A tryptophan on one of the target's helices lies under the CDR3 loop of the starting nanobody, in a site that also takes in nearby strands and loops. The target is a bacterial DUF309 domain-containing protein, possibly a single domain of it. All structures and outcomes here are computed predictions, and none comes from an experiment.

Target sequence: MKKRTKTEVKIRNILSDILLTSIKASMSYSILHSLKVLCERILCTGKVDVRDIQECIDWKSVSRDSCFLSLFCVSPEGMVELREEFKGYGSYICSRVKSYWGFLSKELSADKGFLVDELKKGILLFNSGFYFECHEFLEDLWKRSEGREKEFLKGLIHACVAFYHLEYENYEGALGYLNRSYNNLKGFIPVFWGIDVKDFTRGLLNCVEVLRGSYVKERLVIPKLKVIS

Starting nanobody: QVQLAESGGGLVQAGGSLRLSCAASGRDFDILVMGWFRQAPGKERDFVAGILVYDGTKYYADSVKGRFTITRDNYKNTLYLQMDSLKPEDTAVYYCKGIAVDLVTGKLELVWGQGTLVTVSS

Folding the sequences together gives this model.
């Protein structure tokens, strides 16, 4: 079992918040783009002189952004760097920020009409592998839902939690949440809300079989949420 | 358009104390970082102490830890350096530095004061 550090959990929460804020605002990507530029430069050398990135960063927005202020500092010498407590996590942070930028700039912005459908945003988050962020997004939607839709969303949330546990090699936790997700979703087979539930739940059961067979996670295929056209 | 003005330098005996001040003035700026640097004759400017304005995190060079204390008055945009147990090797021109966002242009500005001379005699 791969243990999450207290620092890693803190970083995860900070980064999830910026993605979800960007998705909800839908208008401004400048903070996330600036964070991407900072991460790329800092990953190479550990720090970057503010004079070298002056024109690449939206400082008016970034200097007041809670994610920037939580993760980075501008040193008295005029260098931008990760805060001391996060310096061992530069590759992780950079990878997540780059993935978020790719998601926003390519997947989400390619369908401007999609911005009014919250379920489709959740599907894109899940299919992009943002399981922690997806579960937070869907919980907000779940709180505002009733009836059969609320039950369905609970099943999707449990799937998010299961695959998040897999990232940390918590196979017992993952197995428990996969079974919960299947039990929530089996009553919605074959199709609900335009989603192919039969295909997805078949994929959940295949994951259960792999995990019970003592296979390592590289043989495991995570199902996608497919929209029926 | 932030401007920095240092004061408080002078001549002091070894073991003595001085307090330096740096006043920040101007319009439409947010200061991110302030700090003190010093330059001894024939040497490069060296970092002395700094403070992150928004959370108060403080940094000190190893050579001054335990002897110097950096503080900031949030209301006056004024940075202080309390220098205790001064040594002859602390003799230098002390410079205030600020890193600020110009709220009109959106650009980050690195600003230096004019310097104030500290001489520590034995």
């Amino acid at each position: 079992m791969k243990k999450r550090t207290k620092t890693e959990v803190k970083i995860r929460n900070i980064l999830s918040d910026i993605l979800l804020t960007s998705i909800k605002a839908s208008m401004s990507y400048s903070i996330l783009h600036s964070l991407k530029v900072l991460c790329e430069r800092i990953l190479c050398t550990g720090k970057v002189d503010v004079r070298d990135i002056q024109e690449c960063i939206d400082w008016k927005s970034v200097s007041r952004d809670s994610c920037f202020l939580s993760l980075f500092c501008v040193s008295p010498e005029g260098m931008v760097e990760l805060r001391e407590e996060f310096k061992g996590y530069g590759s992780y942070i950079c990878s997540r920020v780059k993935s978020y930028w790719g998601f926003l700039s390519k997947e989400l912005s390619a369908d401007k009409g999609f911005l009014v459908d919250e379920l489709k945003k959740g599907i894109l988050l899940f299919n992009s592998g943002f399981y922690f962020e997806c579960h937070e997004f869907l919980e907000d939607l779940w709180k505002r839902s009733e009836g059969r839709e609320k039950e369905f969303l609970k099943g999707l949330i449990h799937a998010c939690v299961a695959f998040y546990h897999l990232e940390y090699e918590n196979y017992e936790g993952a197995l428990g949440y996969l079974n919960r997700s299947y039990n929530n979703l089996k009553g919605f087979i074959p199709v609900f809300w335009g989603i192919d539930v039969k295909d997805f739940t078949r994929g959940l059961l295949n994951c259960v079989e792999v995990l019970r067979g003592s296979y390592v996670k590289e043989r495991l295929v995570i199902p996608k949420l497919k929209v029926i056209s | 358009q932030v401007q920095l003005a240092e004061s408080g330098g002078g001549l002091v005996q070894a073991g003595g104390s001085l307090r330096l001040s740096c006043a920040a003035s101007g319009r439409d700026f947010d200061i991110l970082v302030m700090g003190w640097f010093r330059q001894a004759p024939g040497k490069e400017r060296d970092f002395v102490a700094g403070i992150l304005v928004y959370d108060g995190t403080k940094y000190y060079a190893d050579s001054v830890k335990g002897r110097f204390t950096i503080t900031r008055d949030n209301y006056k945009n004024t940075l202080y350096l309390q220098m205790d147990s001064l040594k002859p090797e602390d003799t230098a021109v002390y410079y205030c530095k600020g890193i600020a966002v110009d709220l009109v242009t959106g650009k980050l500005e690195l600003v230096w004061g004019q310097g104030t001379l500290v001489t520590v005699s034995s």

Residues are numbered sequentially along each chain, not by an antibody scheme. Every mutation is in the nanobody and is made on the current lead, initially the starting design.

The first variant has asparagine in place of Leu108, a CDR3 residue that rests against that tryptophan, Trp59, and the target's Val50, while making a backbone hydrogen bond to its Gln54. The mutation is predicted to be very harmful. No reliable pose emerges, probably because a polar amide is a poor cover for this hydrophobic patch.

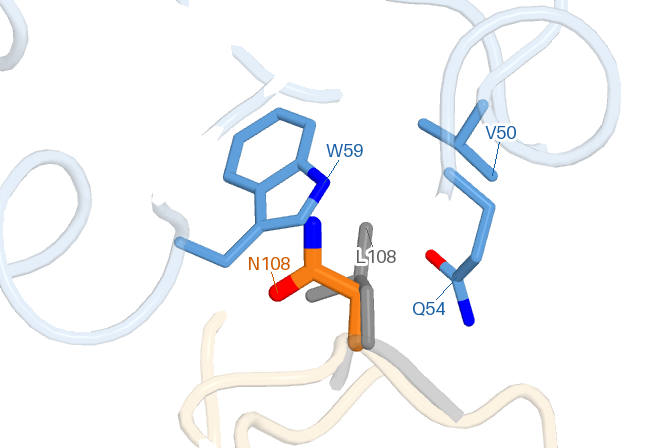
Asparagine (orange) in place of Leu108 (gray), overlaid on the earlier pose, with target residues Val50, Gln54 and Trp59 in blue. These views use one predicted model apiece and draw its polar contacts as dashes; the text counts only contacts that most of the models share.

In CDR2, alanine goes in place of Thr57, which only grazes the target's Arg83. The calculation strongly disfavors this variant and cannot place it with confidence. So faint a contact does not explain the result, though threonine may support the loop's shape.

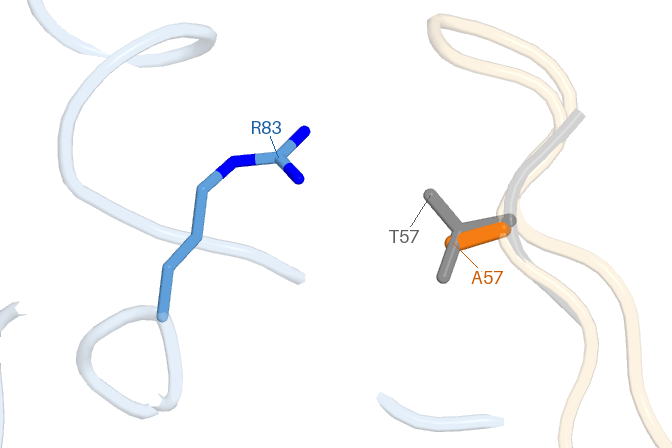
Alanine in place of Thr57, overlaid on the earlier pose near target Arg83.

Also in CDR2, aspartate is tried in place of Leu52, which lies against Cys73 on a target strand. The variant is predicted to bind better and becomes the current lead. Asp52 forms a salt bridge with the target's Arg83, already paired with the nanobody's Asp55. This charge pairing seems to outweigh the loss of the hydrogen bond from nanobody Lys97 to the backbone of target Glu77, and of Leu110's contact with target Val50.

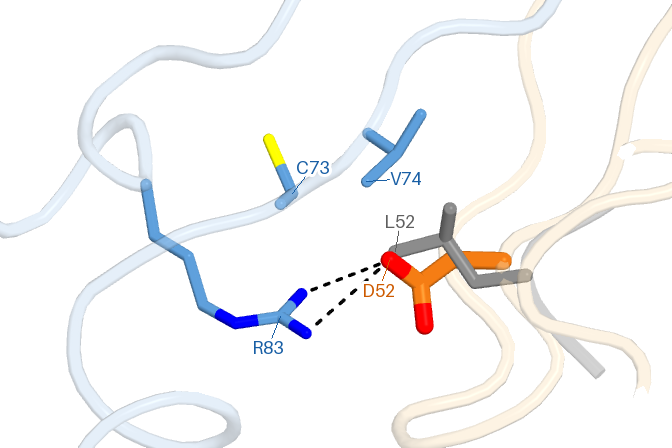
Aspartate in place of Leu52, with target Cys73, Val74 and Arg83.

Next comes valine in place of Tyr54, a CDR2 residue leaning on the target's helical Leu69. The modelled interface deteriorates, so tyrosine stays. Valine still touches Leu69, but the nanobody's Tyr59 parts from target Pro76, suggesting that the aromatic ring helps seat the surrounding loop.

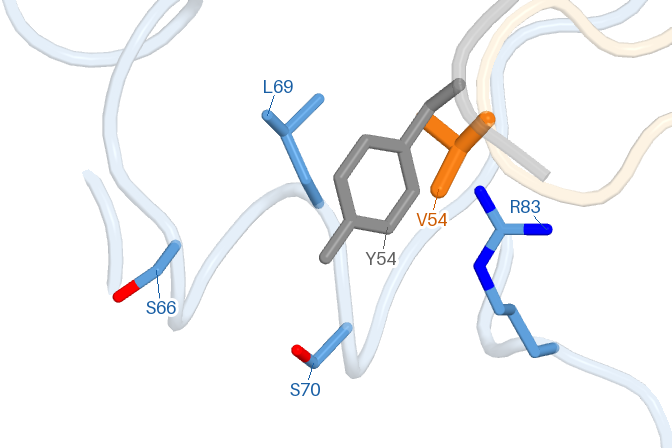
Valine in place of Tyr54, with target Ser66, Leu69, Ser70 and Arg83.

In CDR3, lysine goes in place of Leu110, which packs against the target's Arg51. The mutation is predicted to be harmless but no help, and is not kept. Lys110 brings a positive charge close to Arg51. Gains elsewhere may offset the repulsion, including a hydrogen bond from nanobody Tyr54 to target Ser70 and packing of nanobody Val33 on target Val74.

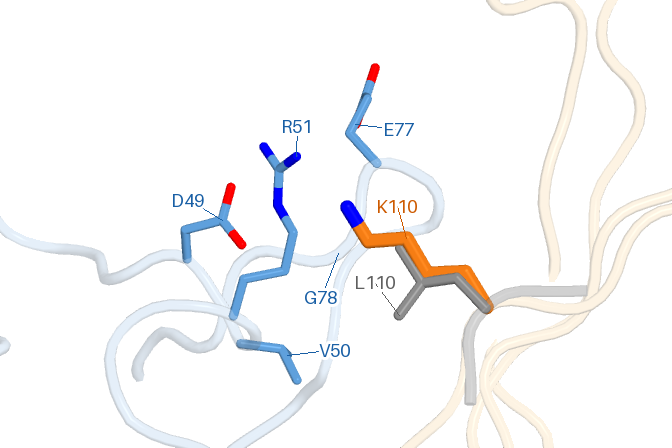
Lysine in place of Leu110, with target Asp49, Val50, Arg51, Glu77 and Gly78.

Another variant puts glycine in place of Tyr54, removing the side chain that covers the target's Leu69. This is predicted to destabilize the complex and is dropped. Gly54 hardly reaches Leu69 or Arg83, and the nanobody's Tyr59 and Ile99 lose hold of target Pro76 and Val74, respectively. New packing elsewhere apparently cannot make up for the missing ring.

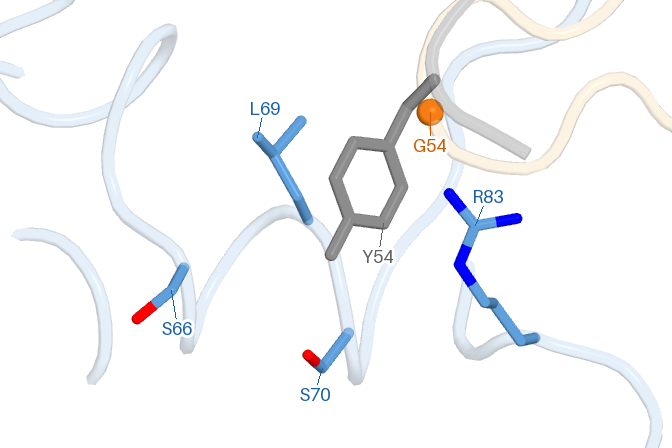
Glycine in place of Tyr54, with target Ser66, Leu69, Ser70 and Arg83.

Glutamate in place of Asp52 lengthens the acidic side chain paired with the target's Arg83. Predicted binding is essentially unchanged, and the current lead keeps aspartate. Glu52 makes the same salt bridge, although the nanobody's Asp55 loses its own. Charge seems to matter more here than exact length.

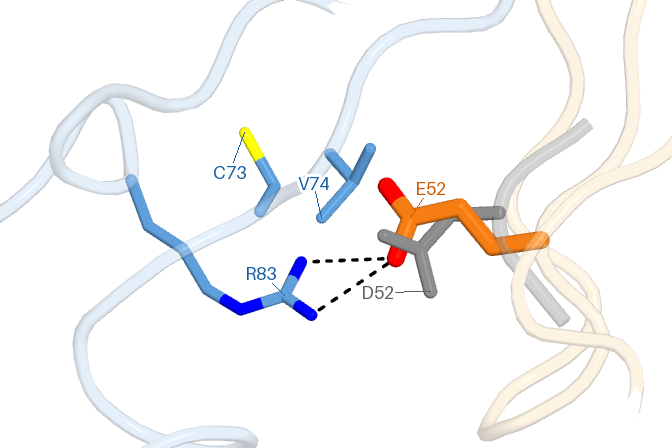
Glutamate in place of Asp52, with target Cys73, Val74 and Arg83.

Tyrosine then goes in place of Leu110, against the target's Arg51. The modelled interface improves, making this the current lead. Tyr110 spreads across the target's Val50, Arg51 and Gly78 and hydrogen-bonds to the backbone of Glu77. Elsewhere, nanobody Asp30 gains packing on target Arg64, while nanobody Lys107 loses its salt bridge to target Glu55. The ring may suit this spot, but the contacts alone do not establish why the variant gains.

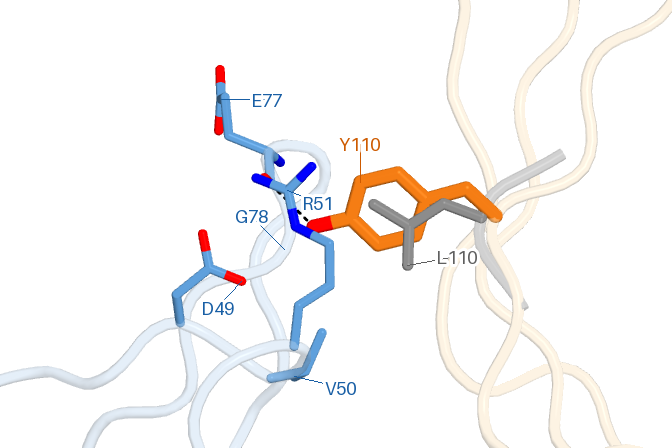
Tyrosine in place of Leu110, with target Asp49, Val50, Arg51, Glu77 and Gly78.

Arginine in place of Asp52 reverses the charge facing the target's Arg83. The variant is predicted to bind far worse and is discarded. It yields no dependable structure of the complex, plausibly because a salt bridge gives way to repulsion between bulky, positive side chains.

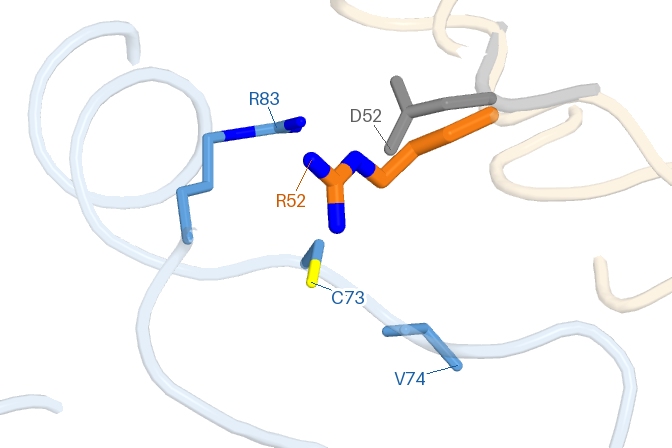
Arginine in place of Asp52, overlaid on the earlier pose with target Cys73, Val74 and Arg83.

Isoleucine is tried in place of Tyr110, which contacts the target's Val50, Arg51, Glu77 and Gly78. The calculation has no clear preference, so tyrosine remains. Ile110 packs only on Arg51, which suggests that tyrosine's wider reach and hydrogen bond are dispensable. The contacts do not explain why isoleucine matches tyrosine when leucine falls short.

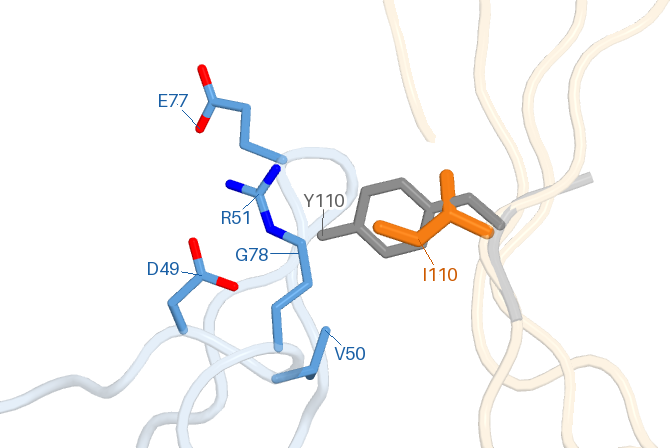
Isoleucine in place of Tyr110, with target Asp49, Val50, Arg51, Glu77 and Gly78.

In CDR1, asparagine goes in place of Asp30, which hydrogen-bonds to the target's Ser63 and both packs and forms a salt bridge with its Arg64. The mutation is predicted to be helpful and joins the current lead. Asn30 keeps the hydrogen bond and the packing without the salt bridge. The contacts offer no clear reason for the gain, though a neutral amide may cost less to strip of water than a carboxylate.

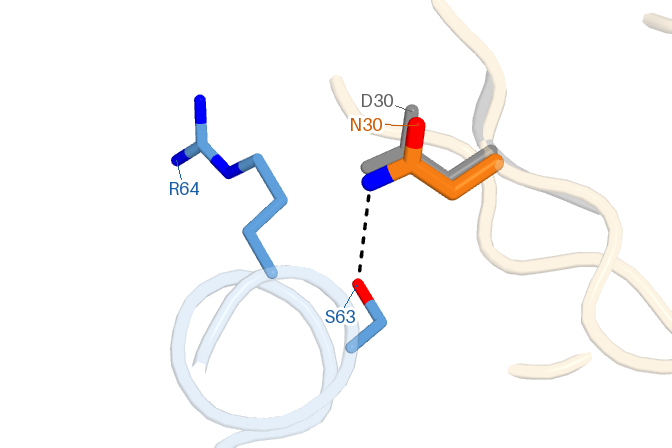
Asparagine in place of Asp30, with target Ser63 and Arg64.

Isoleucine in place of Asp52 sets a hydrophobic side chain where the salt bridge to target Arg83 forms. The calculation disfavors it, and aspartate stays. Ile52 only brushes the target's Val74 and Arg83. The nanobody's Asn30 and Leu103 also lose their packing on target Arg64, and Tyr54 its hydrogen bond to target Ser70. Like the original leucine, isoleucine offers Arg83 no opposite charge, which probably accounts for the decline.

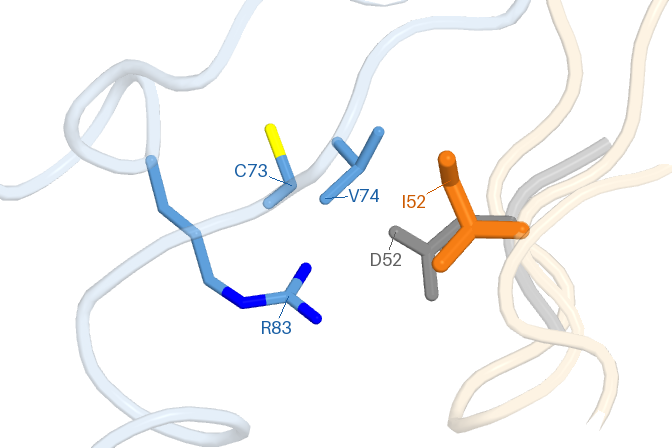
Isoleucine in place of Asp52, with target Cys73, Val74 and Arg83.

Leucine goes in place of Tyr54, which in the current lead both packs on the target's Leu69 and hydrogen-bonds to its Ser70. This is predicted to destabilize the complex severely and is not kept. Leu54 retains the Leu69 contact but has no hydroxyl for Ser70. The nanobody's Val33 and Ile99 come away from target Val74, and Leu103 from target Arg64. Together with valine and glycine, this suggests that tyrosine's shape and hydroxyl provide a fit that hydrophobicity alone cannot.

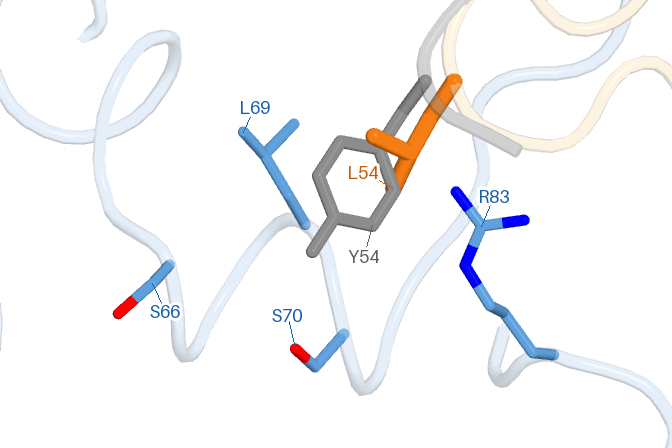
Leucine in place of Tyr54, with target Ser66, Leu69, Ser70 and Arg83.

In CDR3, aspartate goes in place of Gly106, which skims the target's Gln54, Trp59 and Lys60. The variant is predicted to bind worse, so glycine remains. Asp106 packs against Lys60 but also sits near the target's Asp58, and the nanobody's Asn30 and Leu103 lose their packing on target Arg64. Repulsion between the acids is a likely cause, perhaps along with the loss of glycine's flexibility.

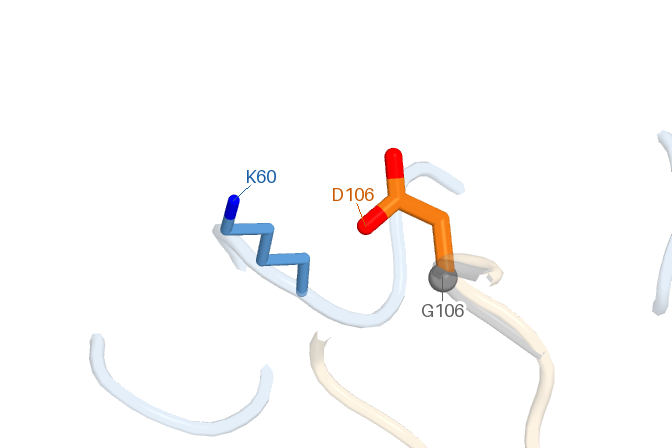
Aspartate in place of Gly106, beside target Lys60.

The best design overall carries asparagine in place of Asp30, aspartate in place of Leu52 and tyrosine in place of Leu110. It is predicted to bind far better than the starting nanobody, with a confidently modelled interface.

Final nanobody: QVQLAESGGGLVQAGGSLRLSCAASGRDFNILVMGWFRQAPGKERDFVAGIDVYDGTKYYADSVKGRFTITRDNYKNTLYLQMDSLKPEDTAVYYCKGIAVDLVTGKLEYVWGQGTLVTVSS

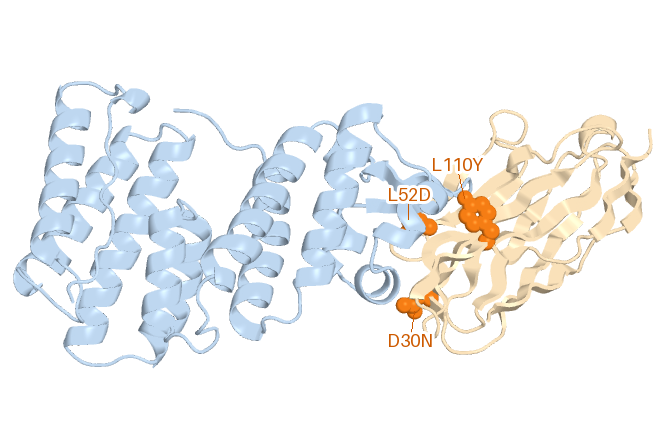
The whole final complex, with the target pale blue, the nanobody pale orange and the side chains that differ from the start as orange spheres.

Against this target, the predictions favor a hydrophobic side chain at nanobody position 108 over the target's Val50 and Trp59, an acid at 52 facing its Arg83, and tyrosine at 54 against its Leu69 and Ser70. They prefer neutral asparagine to aspartate at 30, beside target Ser63 and Arg64, and accept tyrosine or isoleucine at 110, against target Arg51. The nanobody's Val33, Phe37, Phe47, Tyr59 and Ile99 cover the target's stretch from Val74 to Glu77, though their importance is untested. The calculations argue against asparagine at 108, a positive or aliphatic side chain at 52, glycine or an aliphatic residue at 54, trimming Thr57 to alanine, and an acid at 106 near the target's Asp58.